# Substitutions in an antibody Fv against a PPM-type phosphatase

The target is a PPM-type phosphatase domain-containing protein from Verrucomicrobiaceae.

Target sequence: MTVRTHSEAGSKVQNEDFVLAKWHPGDPSIMICALADGQGGRSHGAEAARAACEAVWEAAANLPAQQLFMDRTWIRIIQEADRKAAATGGFTTLIALAISDDFAAGASCGDSKAFFRLAGHTELAEWTVHQRKNPPVGSECADPEPFMCHAIGGSRLLIVSDGVWKFCGYEALKTAFEIPPDQVAEHLKSAVLSRAGSSLPDDFSLITVDLA

Starting Fv, numbered sequentially along each chain: VH: DVQLQESGPSLVKPSQTLSLTCSVTGDSIIYGYWSWIRKFPGNRLEYMGYVGYFGITIYNPSLKSRISITRDTSKNQYYLDLNSVTTEDTATYYCANLKRDYWGQGTLVTVSA VL: DIVLTQSPATLSVTPGNSVSLSCRASQSVGEELHWYQQKSHESPRLLIKYADIRISGIPSRFSGSGSGTDFTLSINSVETEDFGMYFCQQSADFSNTFGGGTKLEIK

The predicted pose of the binder on its target:
Amino acid sequence: MTVRTHSEAGSKVQNEDFVLAKWHPGDPSIMICALADGQGGRSHGAEAARAACEAVWEAAANLPAQQLFMDRTWIRIIQEADRKAAATGGFTTLIALAISDDFAAGASCGDSKAFFRLAGHTELAEWTVHQRKNPPVGSECADPEPFMCHAIGGSRLLIVSDGVWKFCGYEALKTAFEIPPDQVAEHLKSAVLSRAGSSLPDDFSLITVDLA
Amino acid sequence: DVQLQESGPSLVKPSQTLSLTCSVTGDSIIYGYWSWIRKFPGNRLEYMGYVGYFGITIYNPSLKSRISITRDTSKNQYYLDLNSVTTEDTATYYCANLKRDYWGQGTLVTVSA
Amino acid sequence: DIVLTQSPATLSVTPGNSVSLSCRASQSVGEELHWYQQKSHESPRLLIKYADIRISGIPSRFSGSGSGTDFTLSINSVETEDFGMYFCQQSADFSNTFGGGTKLEIK
Repeated sequence: MTVRTHSEAGSKVQNEDFVLAKWHPGDPSIMICALADGQGGRSHGAEAARAACEAVWEAAANLPAQQLFMDRTWIRIIQEADRKAAATGGFTTLIALAISDDFAAGASCGDSKAFFRLAGHTELAEWTVHQRKNPPVGSECADPEPFMCHAIGGSRLLIVSDGVWKFCGYEALKTAFEIPPDQVAEHLKSAVLSRAGSSLPDDFSLITVDLA
Repeated sequence: DVQLQESGPSLVKPSQTLSLTCSVTGDSIIYGYWSWIRKFPGNRLEYMGYVGYFGITIYNPSLKSRISITRDTSKNQYYLDLNSVTTEDTATYYCANLKRDYWGQGTLVTVSA
Repeated sequence: DIVLTQSPATLSVTPGNSVSLSCRASQSVGEELHWYQQKSHESPRLLIKYADIRISGIPSRFSGSGSGTDFTLSINSVETEDFGMYFCQQSADFSNTFGGGTKLEIK
């Protein structure tokens, strides 16, 4: 399993996105991923995004590995992240998941997206298609949409904030699944810059996971 | 408004293949997991299997030698084929997406000589 | 296969009284246990997901509890529209097993 993260501020002064990818401390075959796109003035969005992702990590790291592949676990993890983000006064999107060599489970709130392509296929799938943008994480009323997928060996997962998927164009998104993982962030950034002008219109964040 | 509708024969002879179609409107079958479930006389429900992302299937082990679930994303339909039926396969057949709580209205299939 | 055993098979109740329906799993399902209602000539309707999350639009007299292997659906002050079949269903593995059902009927 190869995992890469990238996060950078757009034309705004402060990056309000946060990304996290860490190995589960009790099972080295499991990666915990989270991506949050913070909202709220005066840096409250950045604090909410960080608090949400840190809450995901703390909750998931303290659970037995087998519980990480259950829908209700991820509903609870996102509800805890919601409470932690609310304490900051900001709001955020959140995608949070556990992934191993053949299985993924997680949940999402907001408009960040998780795209997936199975080895040997040309089309993309989206795990986040039924997620709800409102209420957001930080509202104490978040309504997370759980997702689960199996038989994922040899595939790629791409988790992206809206600064990526809104601006890169569909052809560039498809190409991101065809190129080496260390080129994905630069490829997508180039696509965003060419379509949106000479600067990033929003914070730009992604996680790639390549499975064996 | 999401609607699932089963269609196919109401009578099938023993040893033949039971074939049903689920037509889906209001959501796309390329996302999530699309199931077949049956209810026997006596009100017992049996989960038969699903077709999910990329056409990957999971089948109830008791049926795995006889069952096939396929899809046609251009028609937004998915299908059940159950081979070598017996009178014990007489049931009401439902298409469903359990996670979204989508259900068809069900179709009774009788297996009789 | 995870086997779900529902008890009792039939439950007779006078409207206004409260009841509890049991579902027991042959191995732990965590909280991946869901409750359905099915009335005659209708498709199943989801009442409770993930052991205790009531579905929007389901009356507050319905509640779920439990985890692991033992689960309960409670109906406080049963109403006449509540009579019918009740099923538990697990999603902890891909077999997605249903319980045998409990028939709730008027006493």

Every structure and binding outcome here comes from prediction, not measurement.

## Variant 1

Is the predicted effect of heavy-chain D27S+Y31F on affinity enhancing, neutral or detrimental?

Strongly detrimental. In CDR-H1, D27 hydrogen-bonds to target H130, which serine hardly reaches. F31 keeps the tyrosine's contact with target V129 and adds A125 and E126, while heavy-chain F54 loses target E123. The added packing apparently cannot make up for the lost polar groups.

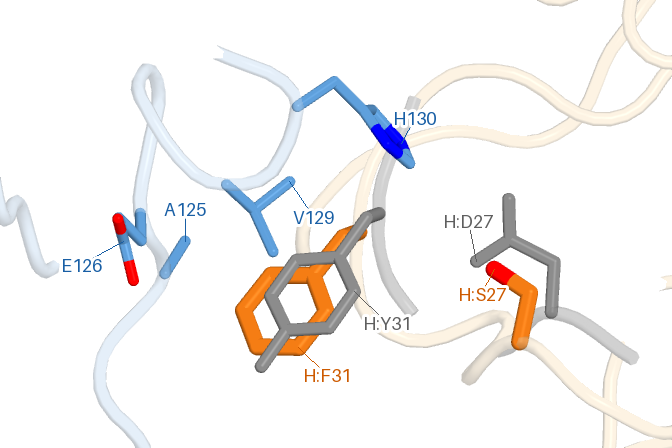
Heavy-chain D27S+Y31F near target A125, E126, V129 and H130, with old side chains gray, new ones orange and target residues blue. In every panel, a dashed line is a polar contact in that particular model; a bond that most other predictions lack is treated as absent in the text.

## Variant 2

I need a binder at least as good as the running best. Does heavy-chain Y33D + light-chain F94Y clear that bar?

No, it is predicted to fall far short. Y33 in CDR-H1 hydrogen-bonds to the backbone of target M148, whereas the short aspartate makes no lasting contact. In CDR-L3, Y94 keeps target H150 but loses F103, perhaps because a hydroxyl suits that nonpolar neighbor poorly. Either substitution could be responsible.

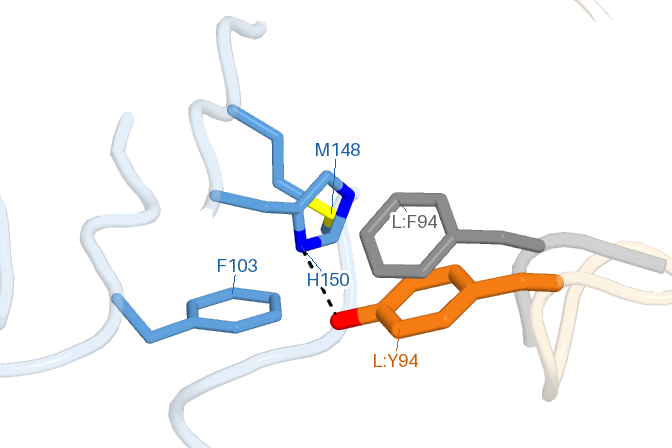
Light-chain F94Y with target F103, M148 and H150.

## Variant 3

Relative to the running best, would light-chain E32V+I53K be expected to raise or lower binding?

Lower it sharply, most likely. E32 in CDR-L1 hydrogen-bonds to the backbone of target D71 and R72, and I53 in CDR-L2 rests against target R72 and I75. The variant cannot be placed reliably, so the cause is inferred: valine's side chain cannot form those bonds, and lysine would bring positive charge near an arginine.

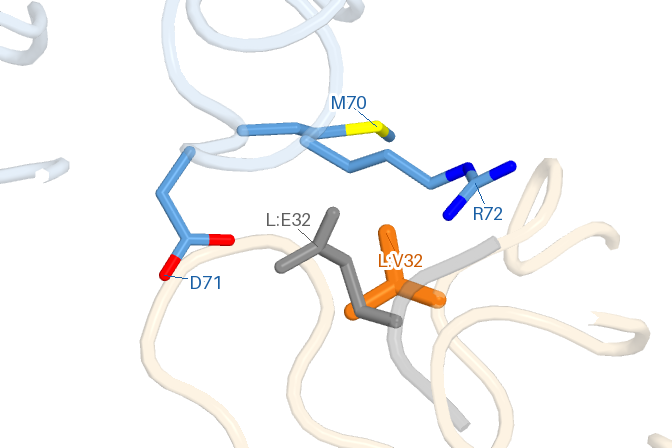
Light-chain E32V with target M70, D71 and R72.

## Variant 4

Could you let me know whether heavy-chain Y33Q+R100G is likely to hurt the interaction?

Yes, it is predicted to hurt it badly. Y33 bonds to the backbone of target M148, while R100 in CDR-H3 lies against target H130 and forms a salt bridge with E145. No dependable complex emerges for the variant, but removing both a ring and a charge pair plausibly costs too much.

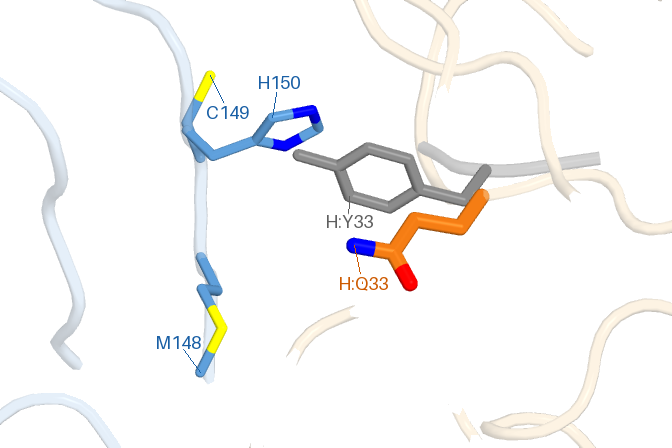
Heavy-chain Y33Q with target M148, C149 and H150.

## Variant 5

Does light-chain I55V+A92L make this a weaker binder?

No, it is predicted to be a stronger one. In CDR-L3, A92 has no steady contact, but leucine reaches target M70, a natural hydrophobic partner, and light-chain F94 gains target C149. Position 55 in CDR-L2 stays off the target with either residue. Leucine is the likelier contributor, though it is not tested alone. Both substitutions carry forward in the new running best.

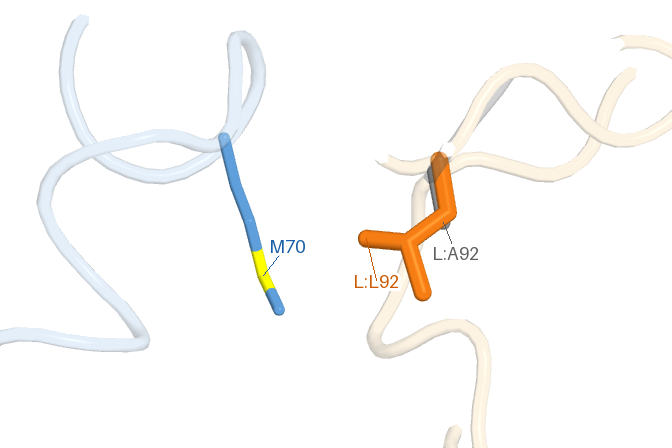
Light-chain A92L with target M70.

## Variant 6

How would you classify the modelled effect of heavy-chain Y33F+K99R on affinity: enhancing, neutral or detrimental?

Neutral. F33 loses the hydrogen bond to target M148 and only grazes that strand. In CDR-H3, R99 preserves lysine's salt bridge to target D71 and adds a hydrogen bond to the backbone of target P146. Gain and loss may cancel, or both may be small. Neither substitution is kept.

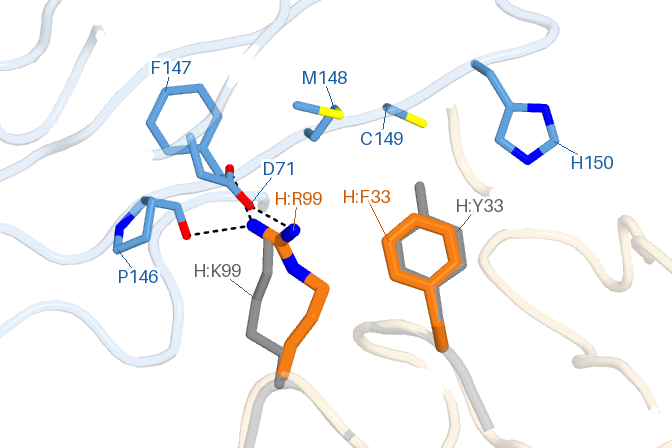
Heavy-chain Y33F+K99R with target D71 and P146 through H150.

## Variant 7

I need to match or beat the running best. Does heavy-chain Y53A + light-chain F94R manage that?

No, the prediction puts it far behind. Y53 in CDR-H2 covers target A125, W127 and C149, and light-chain F94 covers target F103, M148, C149 and H150. The variant's placement is uncertain, but alanine would probably leave a gap, and arginine would put charge on a largely nonpolar patch.

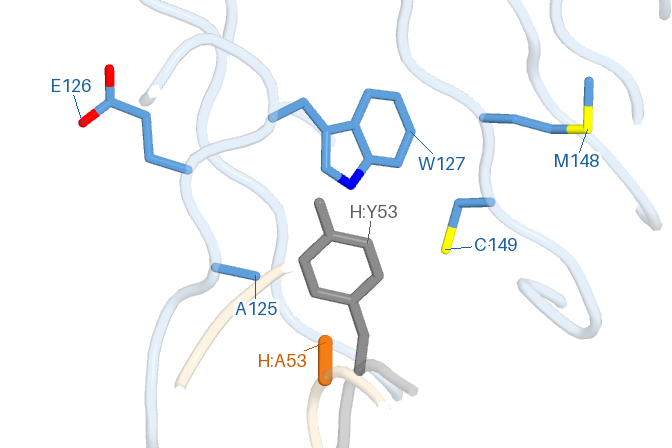
Heavy-chain Y53A with target A125, W127 and C149.

## Variant 8

Would heavy-chain Y33H + light-chain L92F be expected to raise or lower binding relative to the running best?

Lower it, most likely. H33 merely brushes target M148, without tyrosine's backbone bond, while F92 contacts target M70 as leucine does. Target H150 also loses its hydrogen bond with heavy-chain Y50 and its packing with heavy-chain Y50 and I58. A looser hold on this strand may explain the decline.

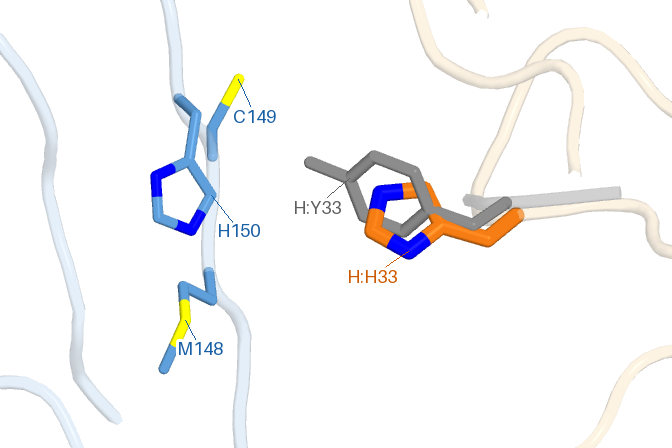
Heavy-chain Y33H with target M148, C149 and H150.

## Variant 9

Could you tell me whether light-chain E31D+Y50T is likely to hurt the interaction?

Yes, the expected damage is large. E31 in CDR-L1 forms a salt bridge with target R76. Y50 in CDR-L2 hydrogen-bonds to target D71 and lies along R72 and I75 of the same helix. The variant has no trustworthy bound structure, but both replacements are shorter and may fail to reach these partners.

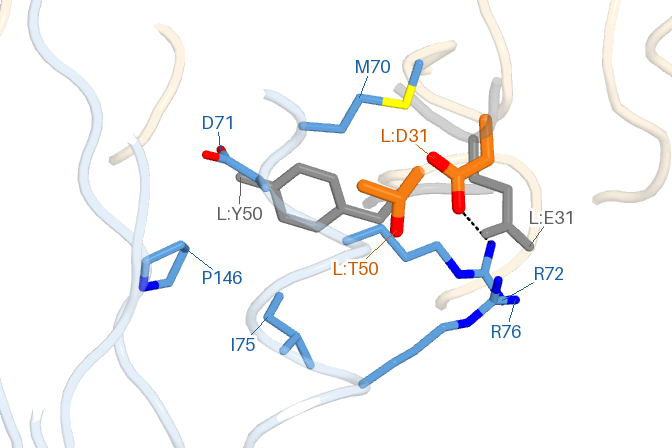
Light-chain E31D+Y50T with target D71, R72, I75 and R76.

## Variant 10

Does heavy-chain D27L+R100L weaken binding to the target?

Yes, predicted binding is much weaker. D27 hydrogen-bonds to target H130, and heavy-chain R100 rests on that histidine while pairing with target E145. The new contacts are unresolved, but leucine side chains offer neither hydrogen bonds nor charge, which probably suits this polar site badly.

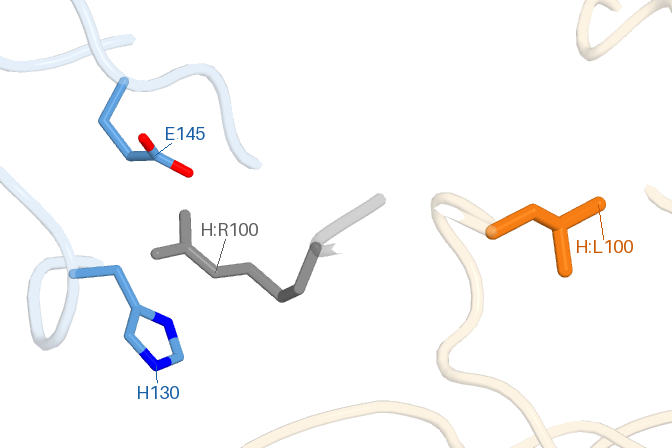
Heavy-chain R100L with target H130 and E145, the variant overlaid on the earlier design's pose.

## Variant 11

Is heavy-chain Y53L+F54M computed to be enhancing, neutral or detrimental for affinity?

Highly detrimental. In CDR-H2, L53 keeps target A125 and C149 but trades W127 for F116. Heavy-chain F54 spans target F116, R117, L118, H121, E123 and A125, of which methionine retains only L118 and H121. Hydrophobicity alone seems insufficient where broad, flat rings cover more surface.

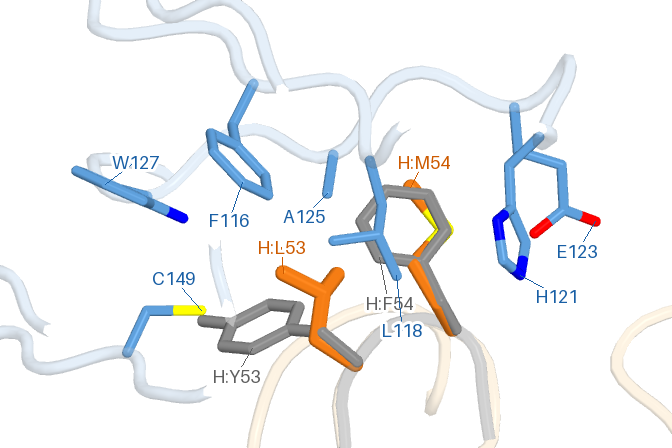
Heavy-chain Y53L+F54M with target F116, L118, H121, A125, W127 and C149.

## Variant 12

The bar is binding at least as good as the running best. Does light-chain Y50N+F94L clear it?

No, it is expected to miss by a wide margin. N50 still touches target R72 but loses I75 and the hydrogen bond to D71. Light-chain L94 keeps target H150 while giving up F103, M148 and C149. Smaller side chains again appear unable to stand in for rings.

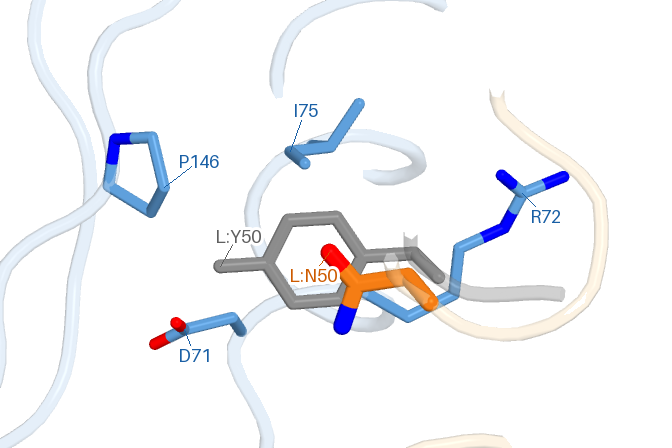
Light-chain Y50N with target D71, R72, I75 and P146.

## Variant 13

Compared with the running best, should heavy-chain Y31R+R100Y raise or lower predicted binding?

Lower it greatly. R31 keeps target V129 but loses E126. Y100 hydrogen-bonds to target H130 and E145, without arginine's salt bridge. Heavy-chain K99 then switches its own salt bridge from target D71 to E145. The new hydrogen bonds may not compensate for leaving one positive residue to serve both acids.

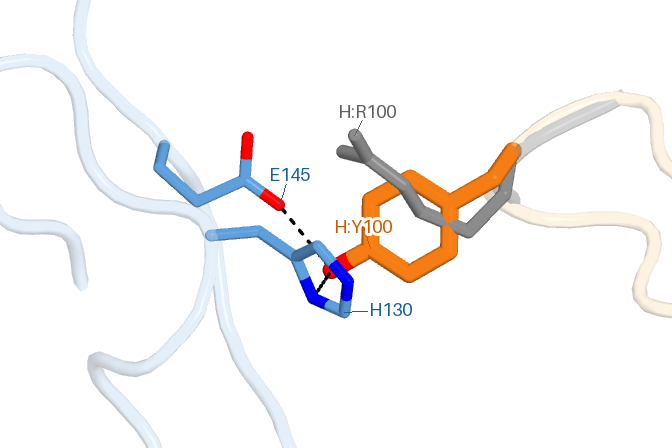
Heavy-chain R100Y with target H130 and E145.

## Variant 14

Could you say whether heavy-chain Y31N+I58L is likely to hurt the interaction?

No, it is actually predicted to help. N31 preserves tyrosine's packing against target E126 and V129 and adds a hydrogen bond to the E126 backbone. In CDR-H2, L58 loses isoleucine's contact with target H150, and heavy-chain Y50 stops packing there but keeps its hydrogen bond. The compact amide's new bond is a plausible cause, although the substitutions are not tested separately. Both carry forward in the new running best.

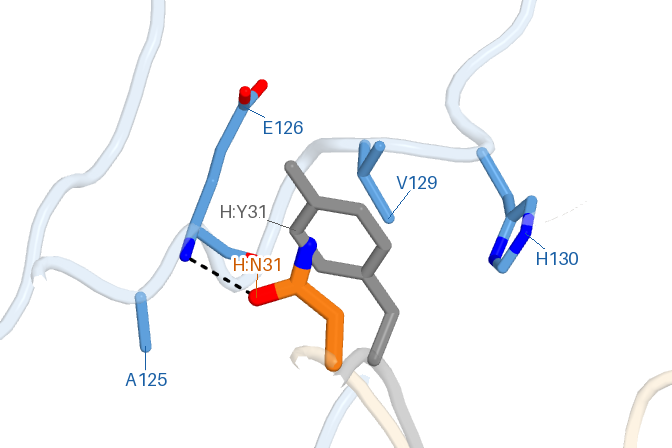
Heavy-chain Y31N with target A125, E126, V129 and H130.

## Variant 15

Does heavy-chain F54V+R100T make the Fv a weaker binder?

Yes, weaker in the prediction. Of phenylalanine's broad footprint, V54 packs against only target L118, though its backbone hydrogen-bonds to target E123. T100 still touches target H130 but cannot form the salt bridge with E145. Lost coverage and lost charge may both contribute.

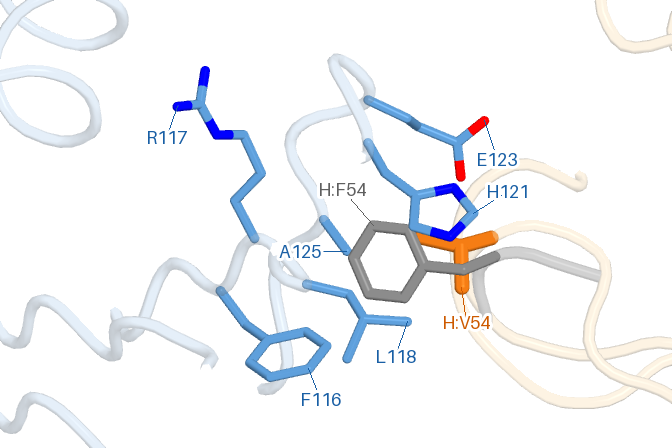
Heavy-chain F54V with target F116, R117, L118, H121, E123 and A125.

## Variant 16

Which describes the expected effect of heavy-chain I30T+Y53L on affinity: enhancing, neutral or detrimental?

Detrimental. I30 in CDR-H1 leans on target E123, a contact threonine does not sustain. L53 keeps target A125 but loses W127 and C149, and heavy-chain N31 no longer packs against target E126. As in variant 11, leucine misses the tryptophan, suggesting that tyrosine's reach matters.

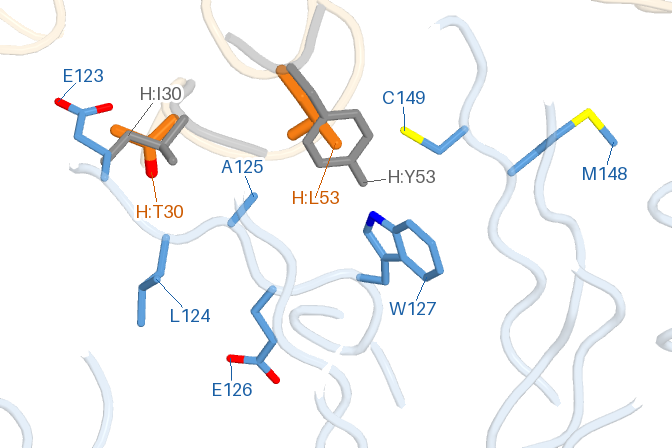
Heavy-chain I30T+Y53L with target E123, A125, E126, W127 and C149.

## Variant 17

I need a binder no worse than the running best. Does heavy-chain Y33V+F54V qualify?

No, it is predicted to fall short. V33 loses both the backbone bond to target M148 and the packing against H150. V54 retains only target F116 and L118. Heavy-chain I56 gains target H150, apparently too little to offset the missing rings.

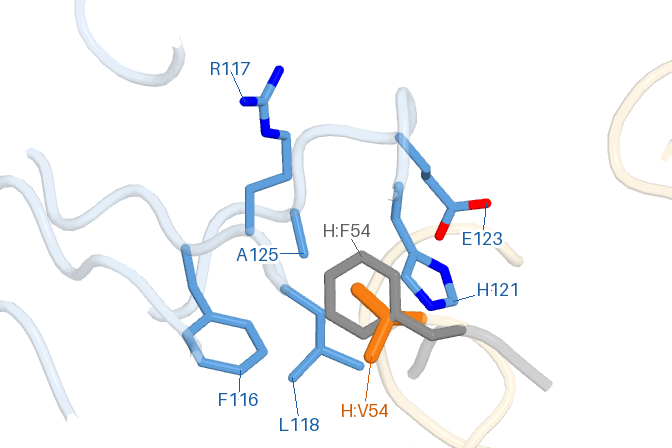
Heavy-chain F54V with target F116, R117, L118, H121, E123 and A125.

## The resulting design and what the target wants

The overall best is variant 14, which carries heavy-chain Y31N+I58L and light-chain I55V+A92L and is predicted to bind far better than the starting Fv.

Final sequence: VH: DVQLQESGPSLVKPSQTLSLTCSVTGDSIINGYWSWIRKFPGNRLEYMGYVGYFGITLYNPSLKSRISITRDTSKNQYYLDLNSVTTEDTATYYCANLKRDYWGQGTLVTVSA VL: DIVLTQSPATLSVTPGNSVSLSCRASQSVGEELHWYQQKSHESPRLLIKYADIRVSGIPSRFSGSGSGTDFTLSINSVETEDFGMYFCQQSLDFSNTFGGGTKLEIK

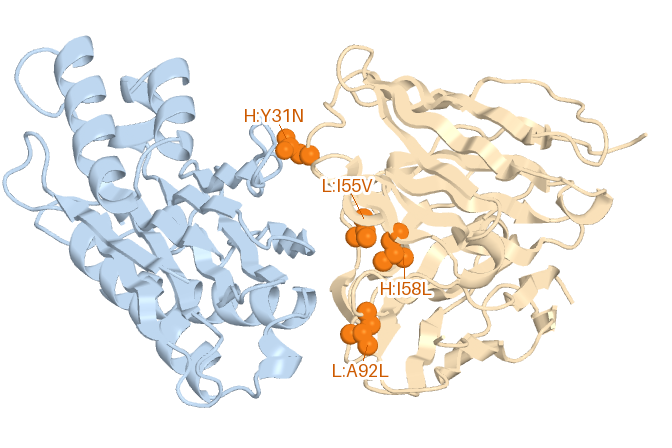
The final complex, with the target pale blue, the binder pale orange and side chains that differ from the start as orange spheres.

Because every variant pairs substitutions, preferences at single positions are inferences. The predictions favor aromatic rings at heavy-chain Y53 and F54, over the target surface around F116, L118 and W127, and at heavy-chain Y33 and light-chain F94, along target M148 to H150. They also favor light-chain Y50 against the target helix bearing D71, R72 and I75.

Around these rings, they favor complementary polar groups: positive side chains at heavy-chain 99 and 100 for target D71 and E145, heavy-chain D27 for target H130, and light-chain E31 and E32 for target R76 and the helix backbone. The gains come with a leucine at light-chain 92 that reaches target M70 and an asparagine at heavy-chain 31 that bonds to the backbone of target E126.

Heavy-chain Y33F+K99R, which preserves both ring and charge, is tolerated. The predictions disfavor shrinking the core aromatics, removing the charge at heavy-chain 100, shortening the light-chain glutamates, and placing positive charge at light-chain 53 or 94.